# Designing a nanobody against ribosomal protein bS6

The target is bacterial bS6, a protein of the small ribosomal subunit.

Target sequence: MESYKVRREVIKLKRTYELVVITRPSLETGEQEALIEKIRDYILSTNGKIIAEEDWGLRKFSYPIKKFDTGHYRLFVFDGKETSPKKIEASLRLNENILRHLIVHREKSYSPSPMAPKLEELDEEAEN

Starting nanobody: EVQLVESGGGLVQAGGSLRLSCVASGITVEDNLLAWYRQPPGNERDWVATIFGSYIMYADSVKGRFTVSRDNAKNTLYLQMNSLEPEDTATYYCWDFISGIWGQGTLVTVSS

The site spans a face of β-strands and nearby loops. Numbering is sequential along each chain. All structures and outcomes here are computed predictions, plausible but untested by experiment. Each candidate mutates the reference, the best design so far.

## Candidate 1

Problem: Does I98S, in CDR3, help or hurt predicted binding?

Solution: It hurts. Ile98 packs against target Phe61, Tyr63 and Ile65. Serine keeps Ile65 and the backbone hydrogen bond to target Arg100 but loses both aromatics, which probably need a larger hydrophobic partner.

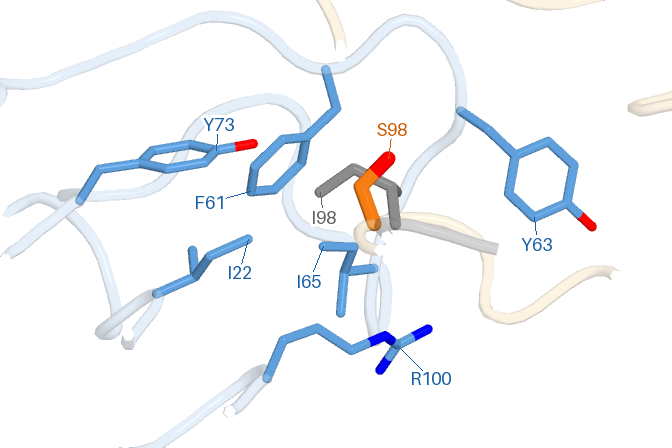
I98S near target Phe61, Tyr63 and Ile65, with the old side chain gray, the new orange and target residues blue. The close-ups each come from a single predicted structure, whose polar contacts are dashed; the text counts only contacts that most of the models share.

## Candidate 2

Problem: How does Y55K, in CDR2, compare with the reference in predicted affinity?

Solution: It falls short. Tyr55 hydrogen-bonds to target Glu18 and rests on Trp56. Lysine keeps Trp56 but trades the Glu18 bond for a salt bridge to Glu54, and the pose shifts. Charge apparently cannot replace the phenolic ring.

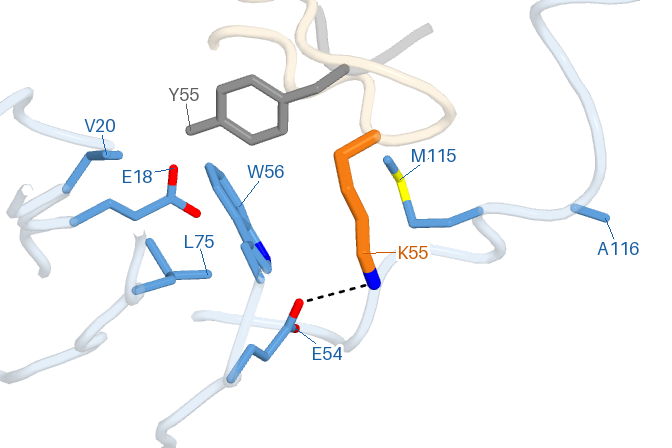
Y55K near target Glu18, Glu54 and Trp56.

## Candidate 3

Problem: Where does F97P, in CDR3, stand in predicted binding?

Solution: Far behind. Phe97 contacts target Val20, Ile22 and Arg100 through Leu102, with a backbone hydrogen bond to Arg100. Proline yields no reliable pose, perhaps because it constrains the loop and lacks a backbone NH.

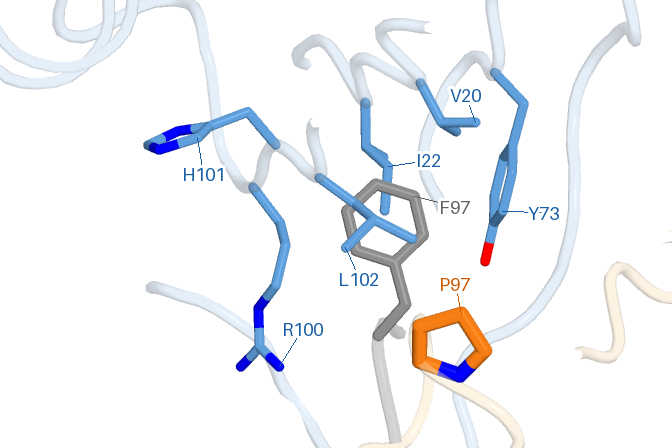
F97P near target Val20, Arg100 and Leu102.

## Candidate 4

Problem: What would you expect D31E/L33S, in CDR1, to do to binding?

Solution: Probably weaken it. Where Asp31 only grazes target Lys60, Glu31 forms a salt bridge, but Ser33 gives up leucine's packing on target Val20 and Leu102. That hydrophobic loss may dominate, though the pair cannot settle it.

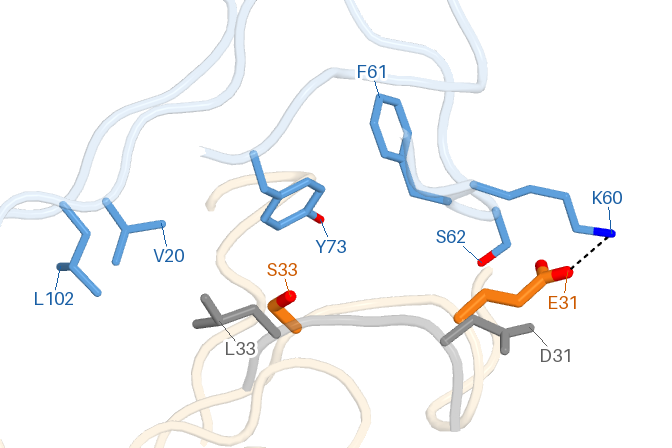
D31E/L33S near target Val20, Lys60 and Leu102.

## Candidate 5

Problem: Is M57R, in CDR2, a predicted gain, loss or neutral change?

Solution: A gain. Met57 packs on target Glu18 and Arg106. Arginine adds a salt bridge to Glu18, which seems to outweigh the nearby like charge of Arg106. M57R joins the reference.

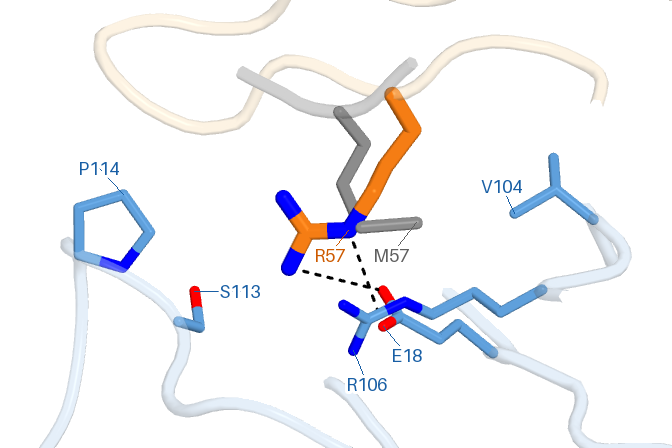
M57R near target Glu18 and Arg106.

## Candidate 6

Problem: Does F52L, in CDR2, help or hurt modelled binding?

Solution: It hurts. Phe52 lies against target Trp56, Arg59 and Tyr73. Leucine loses Arg59, suggesting that a broad, flat ring fits this patch better.

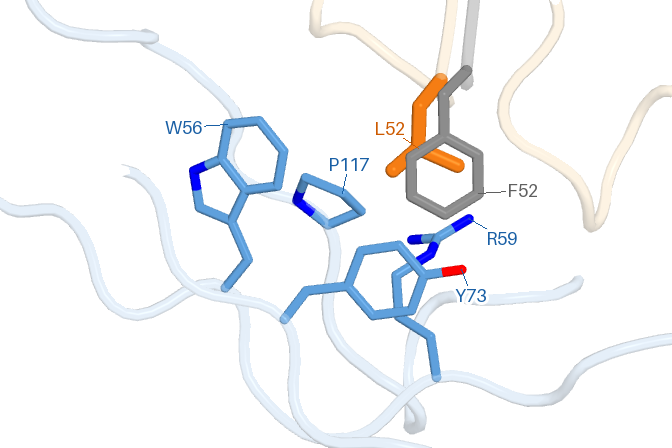
F52L near target Trp56, Arg59 and Tyr73.

## Candidate 7

Problem: How does R57Y, in CDR2, compare in computed affinity?

Solution: It falls far short, with no dependable pose. Tyrosine cannot form arginine's salt bridge to target Glu18, but neither can methionine, which does dock. The rigid ring may also fit poorly.

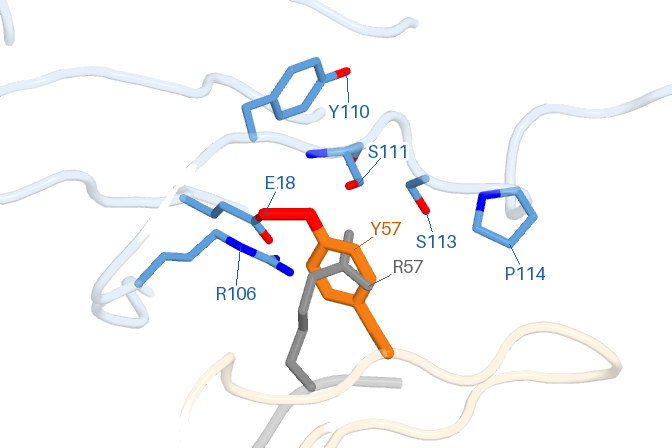
R57Y near target Glu18 and Arg106.

## Candidate 8

Problem: Where does G53W/F97L, spanning CDR2 and CDR3, stand in predicted binding?

Solution: Ahead. Gly53 has no stable contact, whereas tryptophan reaches target Met115. Leu97 loses Val20, Ile22 and His101 but keeps Leu102 and the backbone bond to Arg100. Binder Asn32 also gains a hydrogen bond to target Ser62's backbone. Neither mutation can be credited alone, and both carry forward.

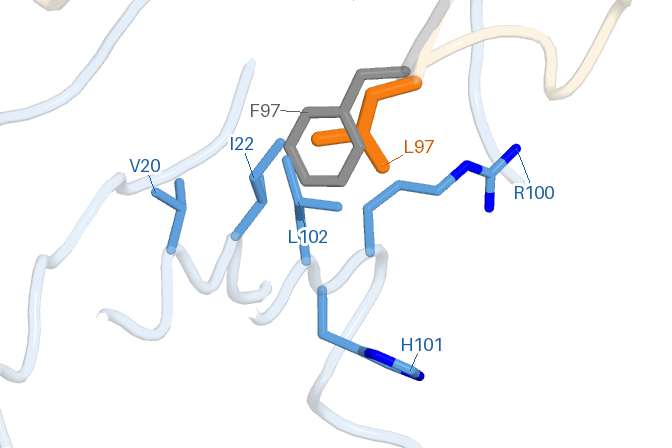
F97L near target Val20, Ile22, Arg100 and Leu102.

## Candidate 9

Problem: What would you expect I27S, in CDR1, to do to binding?

Solution: Probably little. Ile27 only brushes target Ser62 and Tyr63, and serine still brushes Ser62. Binder Asn32 loses its bond to that residue's backbone without evident cost. The reference keeps Ile27.

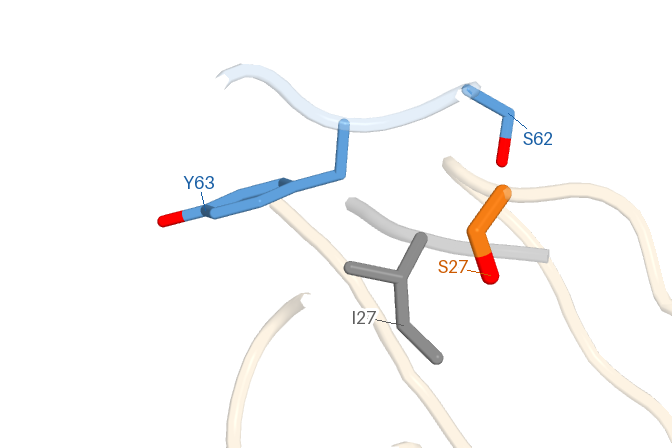
I27S near target Ser62 and Tyr63.

## Candidate 10

Problem: Is Y55G, in CDR2, a predicted gain, loss or neutral change?

Solution: A large loss. Tyr55 here bonds to target Glu18 and packs on Val20, Trp56 and Leu75. Glycine holds none of these, and CDR1 loses contacts with target Ser62. Binder Trp53 finds new packing, apparently too little to compensate.

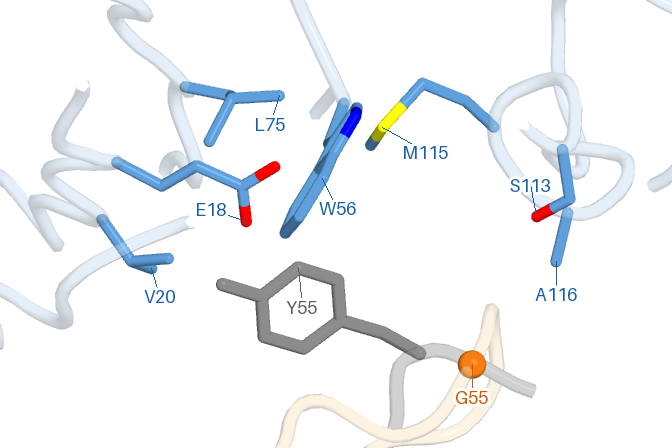
Y55G near target Glu18, Val20, Trp56 and Leu75.

## Candidate 11

Problem: Does D31E, in CDR1, help or hurt predicted binding?

Solution: Neither. Asp31 packs on target Lys60, while the longer glutamate merely skims that loop. Asp31 stays. This implicates L33S in candidate 4, although the reference has since changed.

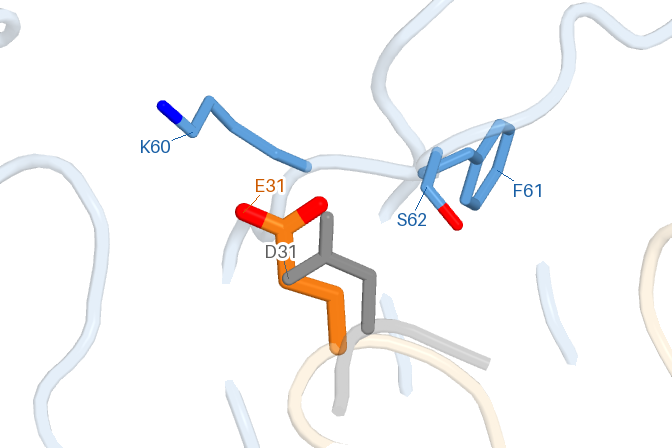
D31E near target Lys60, Phe61 and Ser62.

## Candidate 12

Problem: How does S99N, in CDR3, compare in modelled affinity?

Solution: It falls short. Both side chains touch target Tyr63, but with asparagine, binder Ile98 loses that ring and Asn32 its bond to target Ser62's backbone. The extra bulk may displace neighbouring residues.

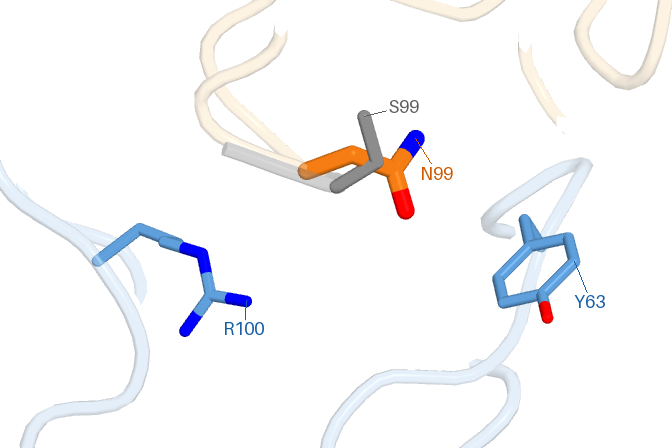
S99N near target Tyr63 and Arg100.

## Candidate 13

Problem: Where does L33Y/F52Y, spanning CDR1 and CDR2, stand in predicted binding?

Solution: Far behind. Position 33 still meets target Val20 and Leu102, and position 52 still meets Trp56, Arg59, Tyr73 and Met115, so the contacts offer no explanation. Crowding or buried hydroxyls are possibilities at either position.

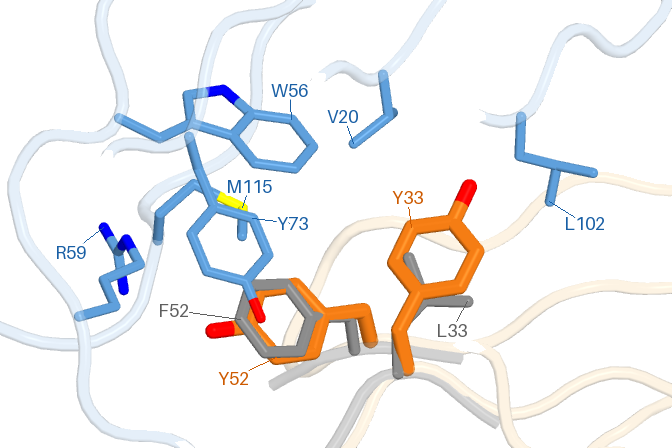
L33Y/F52Y near target Val20, Trp56, Arg59 and Leu102.

## Candidate 14

Problem: What would you expect N32D, in CDR1, to do to binding?

Solution: Probably strengthen it. Both residues hydrogen-bond to target Ser62 and its backbone, so no new contact accounts for this. A charged carboxylate may accept those bonds more strongly. N32D joins the reference.

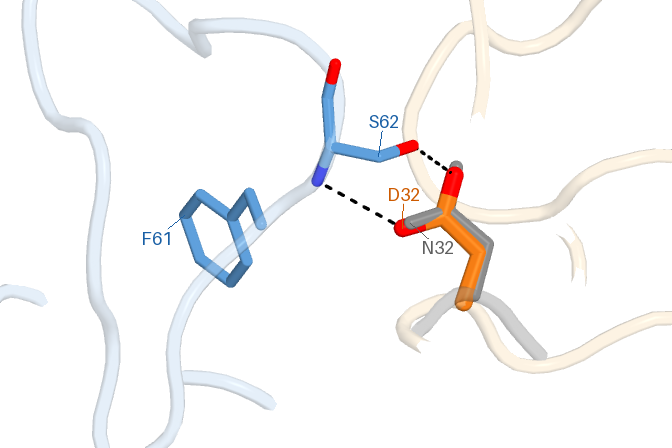
N32D near target Phe61 and Ser62.

## Candidate 15

Problem: Is Y55S, in CDR2, a predicted gain, loss or neutral change?

Solution: A large loss. Serine hydrogen-bonds to target Ser113 but abandons Glu18, Val20, Trp56, Leu75 and Met115. Together with lysine and glycine, it suggests that this position needs tyrosine's reach and ring.

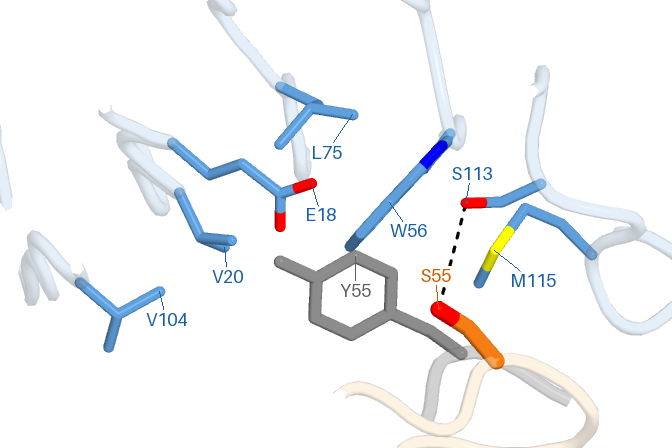
Y55S near target Glu18, Trp56, Leu75 and Ser113.

## Candidate 16

Problem: Does L33T/W53Y, spanning CDR1 and CDR2, help or hurt predicted binding?

Solution: It hurts. Thr33 loses target Val20 and scarcely reaches Leu102, while Tyr53, like Trp53 in this reference, only grazes target Arg59. Binder Asp32 also loses its bond to Ser62's backbone. Shortening residue 33 is the likelier cause, though it is not isolated.

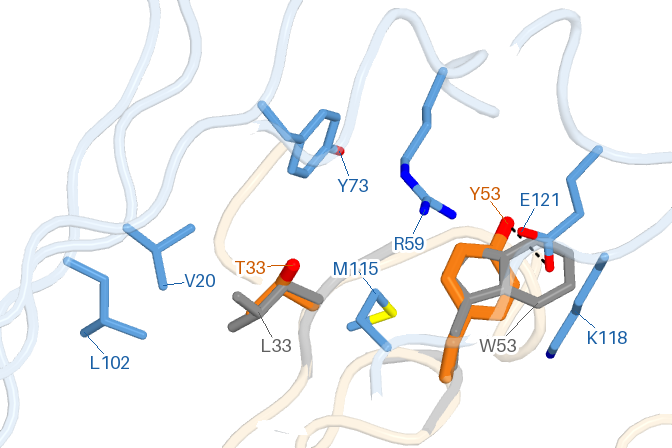
L33T/W53Y near target Val20, Arg59 and Leu102.

## What the target wants

The best design is candidate 14, carrying N32D/G53W/M57R/F97L, and it is predicted to bind far better than the start.

Final sequence: EVQLVESGGGLVQAGGSLRLSCVASGITVEDDLLAWYRQPPGNERDWVATIFWSYIRYADSVKGRFTVSRDNAKNTLYLQMNSLEPEDTATYYCWDLISGIWGQGTLVTVSS

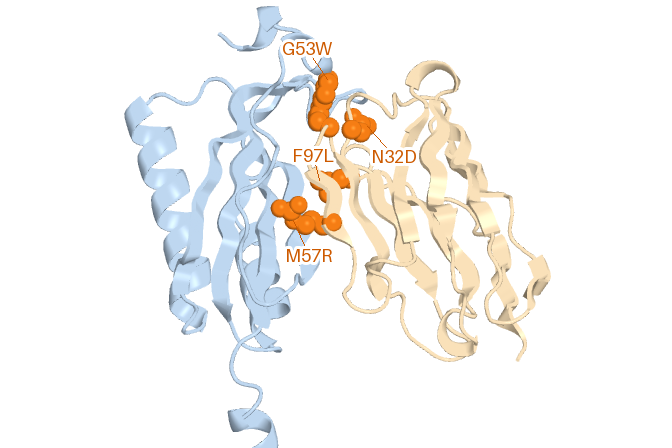
The final complex, with the target pale blue, the binder pale orange and side chains that differ from the start as orange spheres.

On the strands, the predictions favor hydrophobic packing flanked by polar bonds. Binder Tyr55 covers target Val20, Trp56 and Leu75 while bonding to Glu18, which also pairs with binder Arg57. Binder Phe52 suits target Trp56, Arg59 and Tyr73. Leucines at binder positions 33 and 97 meet target Leu102, with residue 97 also bonding through its backbone to Arg100.

At the target's Phe61 to Ile65 loop, the predictions favor hydrophobic Ile98, small Ser99 and a hydrogen-bond acceptor, Asp32, facing Ser62. Binder positions 27 and 31 tolerate the changes tried, and Trp53's own contribution remains uncertain.

The predictions argue against replacing binder Tyr55, shrinking residues 52 or 98, enlarging residue 99 and, less certainly, shortening residue 33. They strongly disfavor proline at 97, tyrosine at 57, and tyrosines at 33 and 52 together.